Biochemist: What surface does the binder cover on this target, the plasmid stabilization protein ParE from Alphaproteobacteria?

Structural biologist: It covers the target's N-terminal strand and adjoining helices, a mix of exposed backbone, hydrophobic side chains and positive charges. The structures are models, so every effect on binding is a prediction, not a measurement.

Biochemist: Here is the target sequence: MRLVFLASSAPDLRWFKTYYIRAFPEGKAMAEKRFLAVQHLLKANPHIGHPSQKVEGAREHHVARTPFTVIYRVMADRIEILRILDMRSDWAGEDGEPGGTG

And here is the starting design, a 78-residue minibinder: SEKYYPVDSEILTRLFFALDDFKPSDIPKLASNVEKILKEEKVDKKKIKKLVKKILSSSYEELEENFLDIVSEALPEN

The two are predicted to dock like this:
């Protein structure tokens, strides 16, 4: 099943990349590797996430060992990534710094 | 929004991360690396040439701001 990004996820993707680059010396390679692994997982197991309470008809998958949750939708012919939410930034609010308090 | 990028997400991800490997003066190196990625992903040769030409004719600022759209215009799968 094909997986694509919705335009709504473009700012989230940039934030996800920037977060890892700023947080870790090898953060870019780590972020890319982990995000590709999540995409492989969703393609192989489209229903692995749980139903979203944030977006009707969508599912959520937490990216292990990161604060990020992928919001995605399973369509007849494709999987759509709607959002990639930094749960700490959404929770913390305003001028969010990467790595907020756990 | 229902708009989506009609490019496989793994290809788009690899290209998006490749953009940050290079300084503004390194556009030819970016284009070469993008070509390598697309060949590994077995993208059609005509589409590869189209994207490489677009990258070489763009400023780094244009690529940084519009990269997802630029890729999607060159590499549509449908």
């Amino acid at each position: 099943m094909r997986l694509v990004f919705l335009a709504s996820s473009a700012p989230d993707l940039r934030w996800f990349k920037t977060y890892y680059i700023r947080a870790f010396p090898e953060g870019k390679a780590m972020a890319e590797k982990r995000f590709l692994a999540v995409q492989h997982l969703l393609k192989a197991n489209p229903h692995i996430g749980h139903p979203s309470q944030k977006v009707e008809g969508a599912r959520e998958h937490h990216v292990a060992r990161t604060p990020f949750t992928v919001i995605y939708r399973v369509m007849a012919d494709r999987i759509e990534i709607l959002r990639i939410l930094d749960m700490r930034s959404d929770w913390a609010g305003e001028d969010g710094e990467p790595g907020g308090t756990g | 929004s229902e708009k989506y990028y009609p490019v496989d997400s793994e290809i788009l991800t690899r290209l998006f991360f490749a953009l940050d490997d290079f300084k503004p003066s390194d556009i030819p190196k970016l284009a070469s690396n993008v070509e390598k990625i697309l060949k590994e992903e077995k993208v059609d040769k005509k589409k590869i040439k189209k994207l490489v030409k677009k990258i070489l004719s763009s400023s780094y600022e244009e690529l940084e701001e519009n990269f997802l759209d630029i890729v999607s215009e060159a590499l549509p799968e449908n």

The first trial is E2N/R14F. What do those binder residues touch?

Structural biologist: E2, in the N-terminal loop, forms a salt bridge with target R73, near the like-charged target E80. Binder R14, in helix 1, rests on target L36. The pair underperforms in silico. N2 only grazes the target, and although F14 adds contact with target E32, binder D8 loses its salt bridge to target K43. Losing charge pairs may outweigh the added packing.

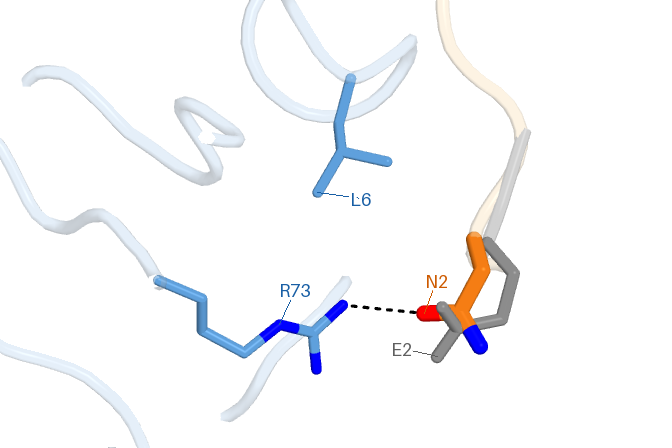
Close-up of E2N near target L6 and R73, with the old side chain gray, the new one orange and target residues blue. These views use one predicted model apiece and draw its polar contacts as dashes; the text goes by what most predictions agree on, which may be fewer bonds.

Biochemist: Back on the starting design, what about K3F/D20E/L68I?

Structural biologist: K3 lies against target A7, with a hydrogen bond between their backbones. D20, in helix 1, pairs with target K17 and touches target I21, while L68, in helix 4, meets target A10. The predicted effect is strongly negative. F3 keeps only the backbone bond, E20 hardly reaches target K17, and I68 has no lasting contact. All three sites lose something, so none can be singled out.

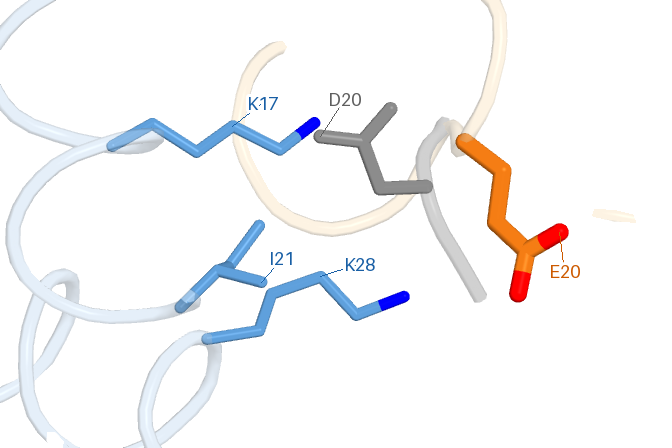
Close-up of D20E with target K17, I21 and K28.

Biochemist: And S9G/L68E?

Structural biologist: Binder S9, in helix 1, hydrogen-bonds to target L3 and Q39 and touches target F5; L68 sits against target A10. This combination outperforms the start in silico and becomes the working design. G9 retains just the backbone bond to target L3, while E68 gains a salt bridge with target R14. Giving that arginine an acidic partner plausibly helps, though glycine's share is unknown.

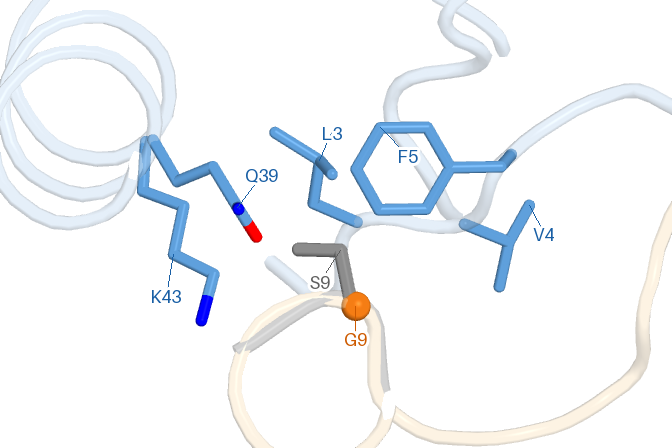
Close-up of S9G with target L3, V4, F5, Q39 and K43.

Biochemist: What does E65D do on top of that?

Structural biologist: E65, in helix 4, only brushes target R14. The predicted effect is essentially neutral, and the mutation is not kept. D65 brushes the same arginine, so the acid's length seems to matter little here.

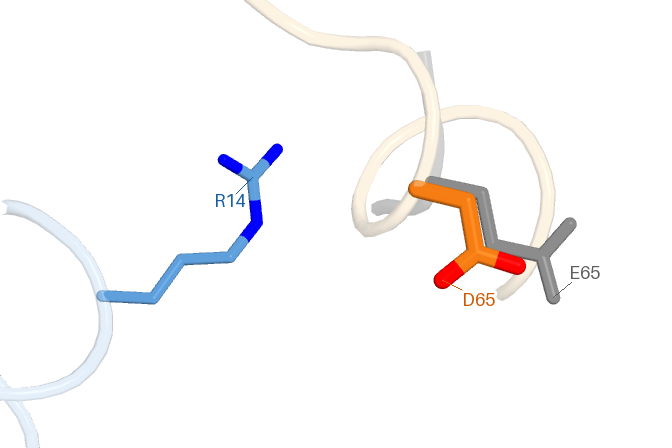
Close-up of E65D with target R14.

Biochemist: How about Y5K/L19Q?

Structural biologist: Binder Y5 pairs its backbone with target F5 and lies across target F5, L6 and A7. L19, in helix 1, has no persistent contact. The variant underperforms badly in silico. K5 disengages, Q19 merely skims the target, and the salt bridges from binder E2 and E68 disappear. The tyrosine ring probably holds the loop against the target's strand in a way a flexible, charged lysine cannot.

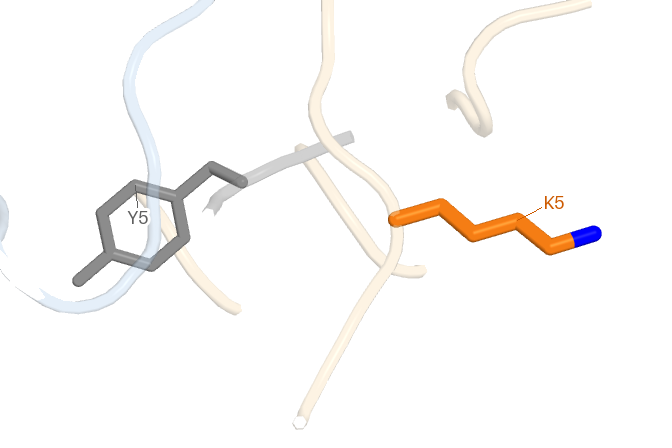
Close-up of Y5K, with the old binder laid onto the new pose and no target residue near enough to draw.

Biochemist: And S1E/Y5W?

Structural biologist: S1 has no regular partner, and Y5 lies along the target as before. The predicted effect is negative. E1 stays free, while W5 preserves the tyrosine's contacts and adds target A10. The contacts do not explain the drop, and either mutation could be responsible.

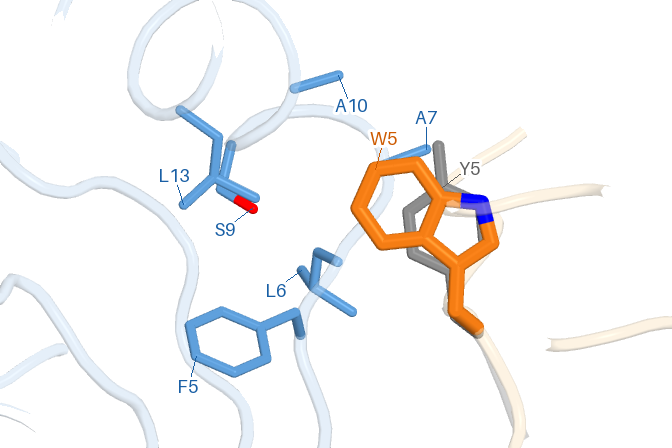
Close-up of Y5W with target F5, L6, A7, S9, A10 and L13.

Biochemist: What happens with E10P/D20I/F67L?

Structural biologist: E10, early in helix 1, touches target L36, hydrogen-bonds to target Q39 and H40, and pairs with target K43. D20 forms a salt bridge with target K17, and F67, in helix 4, grazes target R14. The trio outperforms the working design in silico and replaces it. P10 nestles against target Q39 and H40, I20 against target K17, I21 and K28, and L67 has no stable contact. Proline often suits a helix's first turn and may stiffen this one, but the gain belongs to the set.

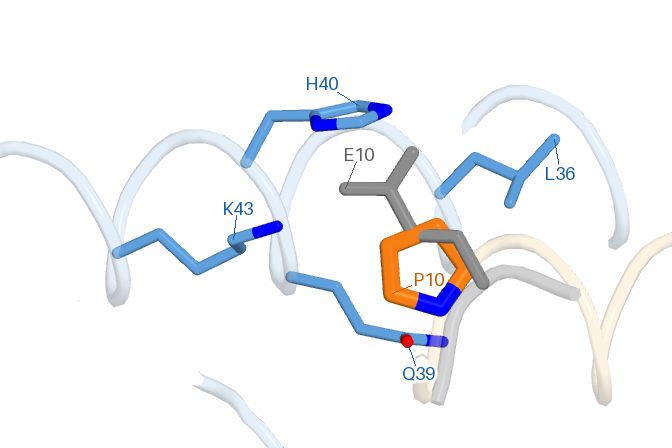
Close-up of E10P with target L36, Q39, H40 and K43.

Biochemist: Next is Y5K/P6A/S72F.

Structural biologist: Of those, only Y5 consistently engages the target, along F5, L6 and A7; P6 is its loop neighbor and S72 is in helix 4. The predicted effect is negative, and the binder shifts position. F72 takes over the tyrosine's patch, A6 meets target V4, and the backbone pairing slips: K5 now bonds to target A7 and binder V7 to target F5. Binder E2 and K3 lose their partners. A ring supplied from elsewhere apparently cannot preserve the loop's alignment.

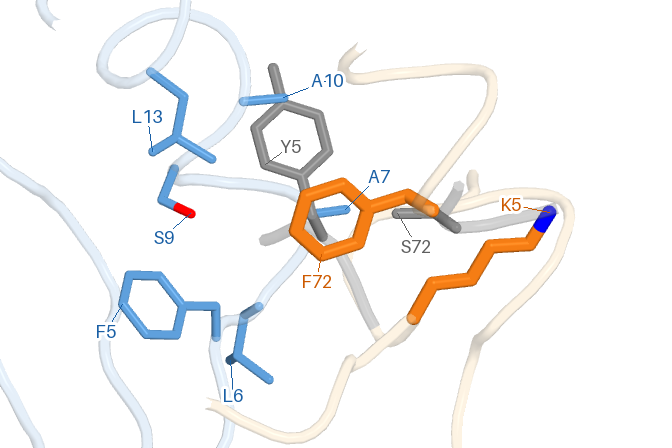
Close-up of Y5K/S72F, with the old binder laid onto the new pose, showing target F5, L6, A7, S9, A10 and L13.

Biochemist: What about I20S alone?

Structural biologist: I20 leans on target K17, I21 and K28. In silico, serine outperforms it and joins the working design. S20 still touches target K17 and I21, and hydrogen-bonds to target K28 through both backbone and side chain. Binder E64 and E68 also regain bonds to target R14. A small hydroxyl group likely suits this lysine-lined spot better than a branched hydrocarbon.

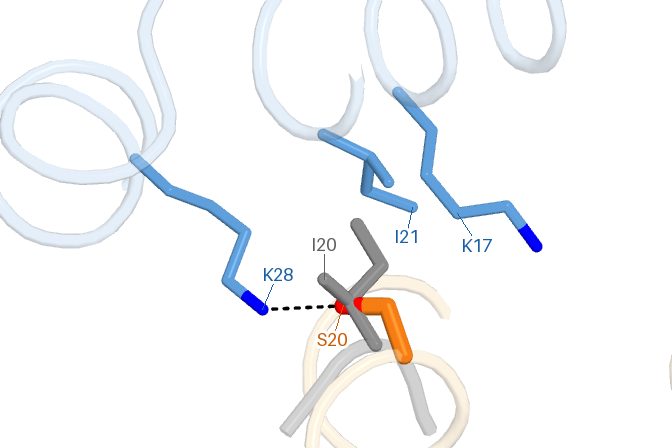
Close-up of I20S with target K17, I21 and K28.

Biochemist: And Y5M/G9L/F17Y?

Structural biologist: Y5 and G9 make backbone bonds to target F5 and L3, respectively. Binder F17, in helix 1, sits among target F16, K28 and E32. The predicted effect is severely negative. No reliable binding arrangement emerges, so the new contacts cannot be read. Removing a ring, crowding the strand or burying a hydroxyl could each contribute.

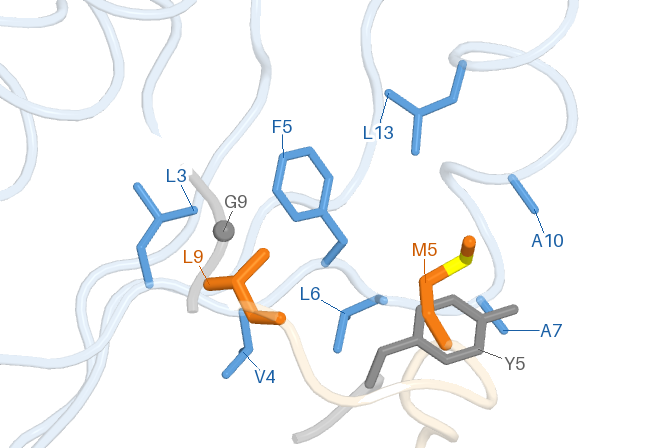
Close-up of Y5M/G9L with target L3, V4, F5, L6, A7, A10 and L13.

Biochemist: How does K3E/L12V/E68M fare?

Structural biologist: K3 holds target A7, L12 in helix 1 touches target F5, and E68 pairs with target R14. This set underperforms in silico. E3 keeps only its backbone bond, V12 still reaches target F5, and M68 lies against target L13. Target R14 loses both the salt bridge and a bond from binder E65, a plausible cost, though not an isolated one.

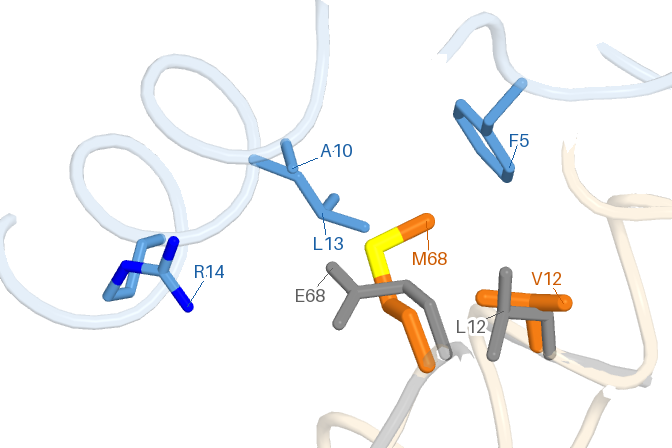
Close-up of L12V/E68M with target F5, A10, L13 and R14.

Biochemist: And R14Y/E65A/E77D?

Structural biologist: Binder R14 rests on target L36, the E65 backbone bonds to target R14, and E77, in the C-terminal loop, just reaches target R2. The variant underperforms by a wide margin in silico. Yet Y14 and A65 keep those contacts, and D77 gains a salt bridge to target R2, so the contacts offer no explanation. Both aromatics tried at binder position 14 come with setbacks, but always alongside other mutations.

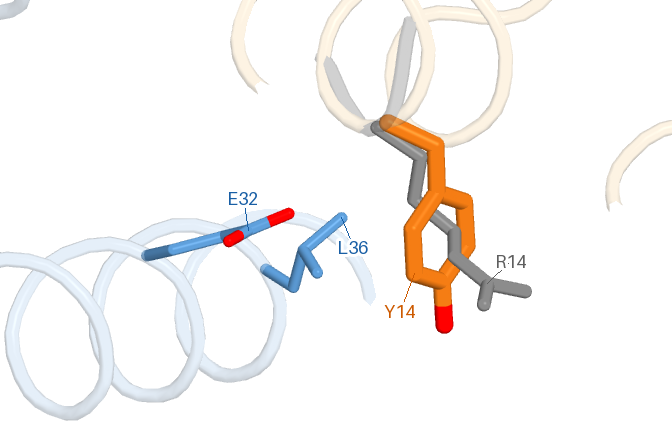
Close-up of R14Y with target E32 and L36.

Biochemist: What of L19F/E77H?

Structural biologist: Both sit at the margins, L19 skimming target K17 and E77 skimming target R2. The predicted effect is negative. F19 finds no lasting partner, while H77 settles against target R2. Removing an acid near an arginine, or adding an unengaged ring, might cost something, but the contacts leave it unclear.

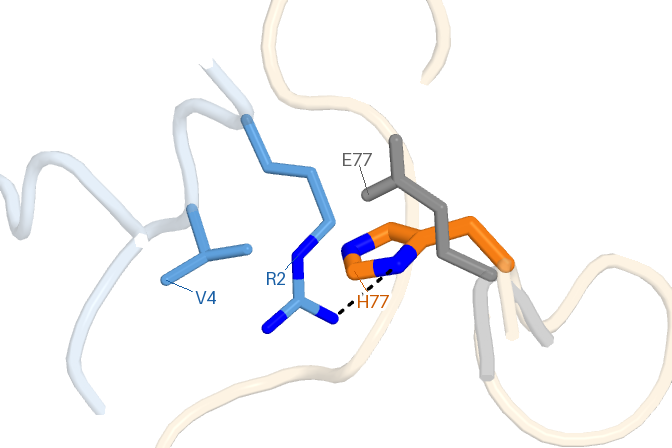
Close-up of E77H with target R2 and V4.

Biochemist: Now consider P10E/E64K.

Structural biologist: P10 lies against target Q39 and H40. E64, in helix 4, makes a backbone bond to target R14 and a salt bridge with target K17. Together the mutations underperform heavily in silico. E10 recovers its original polar contacts, but K64 scarcely meets target K17, and binder S20 and D21 each lose a bond to target K28. Since earlier working designs accommodate E10, I suspect the lysine placed beside two positive target residues, though losing proline may contribute.

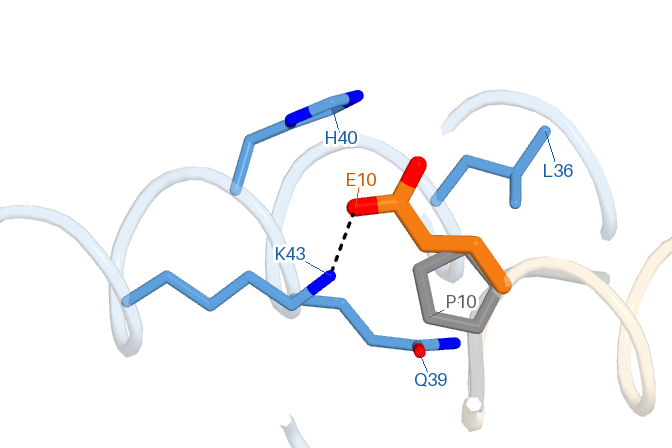
Close-up of P10E with target L36, Q39, H40 and K43.

Biochemist: And D26N/E68A?

Structural biologist: D26 sits in a loop without a consistent target partner, while E68 pairs with target R14. Here the predicted effect is negative. Neither new residue engages the target, and binder E64 and E65 also lose their bonds to it. As with E68M, this suggests the glutamate helps hold helix 4 in place.

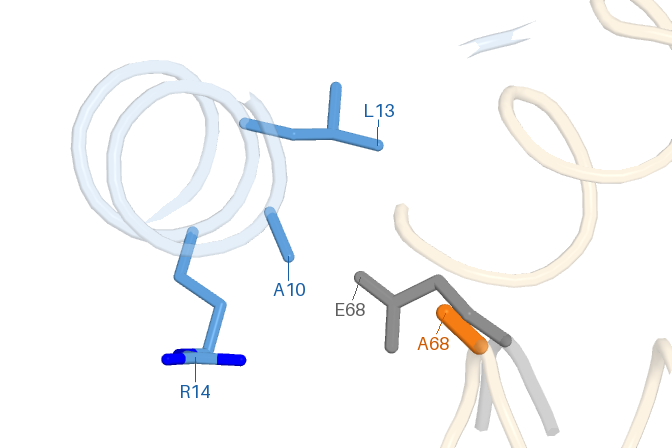
Close-up of E68A with target A10, L13 and R14.

Biochemist: What does K3F do by itself?

Structural biologist: K3 touches target A7 and bonds to its backbone. Phenylalanine underperforms lysine in silico. F3 retains both interactions, so the contacts do not reveal why, but here the cost traces to a single mutation.

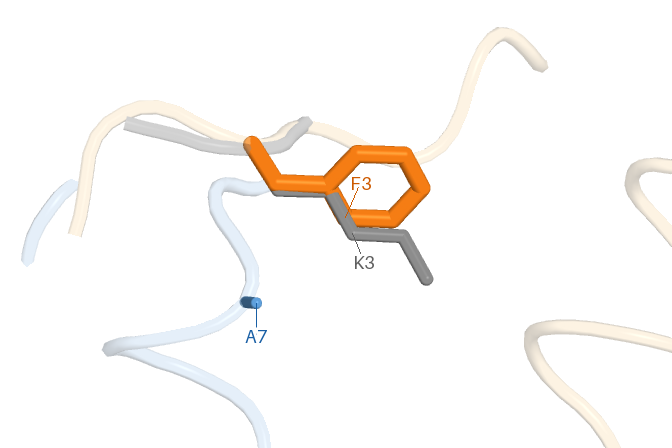
Close-up of K3F with target A7.

Biochemist: Which design comes out best overall?

Structural biologist: The one carrying S9G/E10P/D20S/F67L/L68E. It far outperforms the start in silico, with a confidently modeled interface.

Its sequence is: SEKYYPVDGPILTRLFFALSDFKPSDIPKLASNVEKILKEEKVDKKKIKKLVKKILSSSYEELEENLEDIVSEALPEN

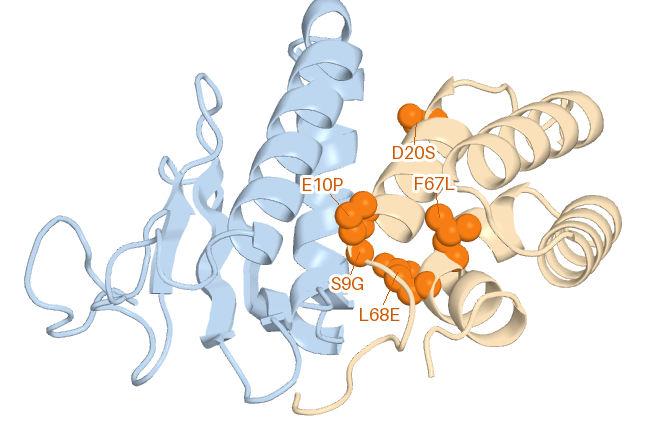
The whole final complex, with the target pale blue, the binder pale orange and side chains that differ from the start as orange spheres.

Biochemist: So what does this target want from a binder?

Structural biologist: The predictions favor backbone pairing from binder positions 3, 5 and 9 to target A7, F5 and L3, with lysine at 3, tyrosine at 5 and a small residue at 9. Binder Y4, L12, T13, F16 and F17 supply much of the packing, though most go untested. Proline is accommodated at 10, and serine is preferred over isoleucine at 20, beside target K28.

They also favor acids facing the target's positive charges: binder E2 with target R73, binder D8 with target K43, binder D21 with target K28, and binder E64 and E68 with target K17 and R14, respectively.

The clearest thing to avoid is phenylalanine at binder position 3. Judging from combined mutations, the predictions also disfavor replacing Y5, putting aromatics at 14, reversing the charge at 64 and removing the acid at 68.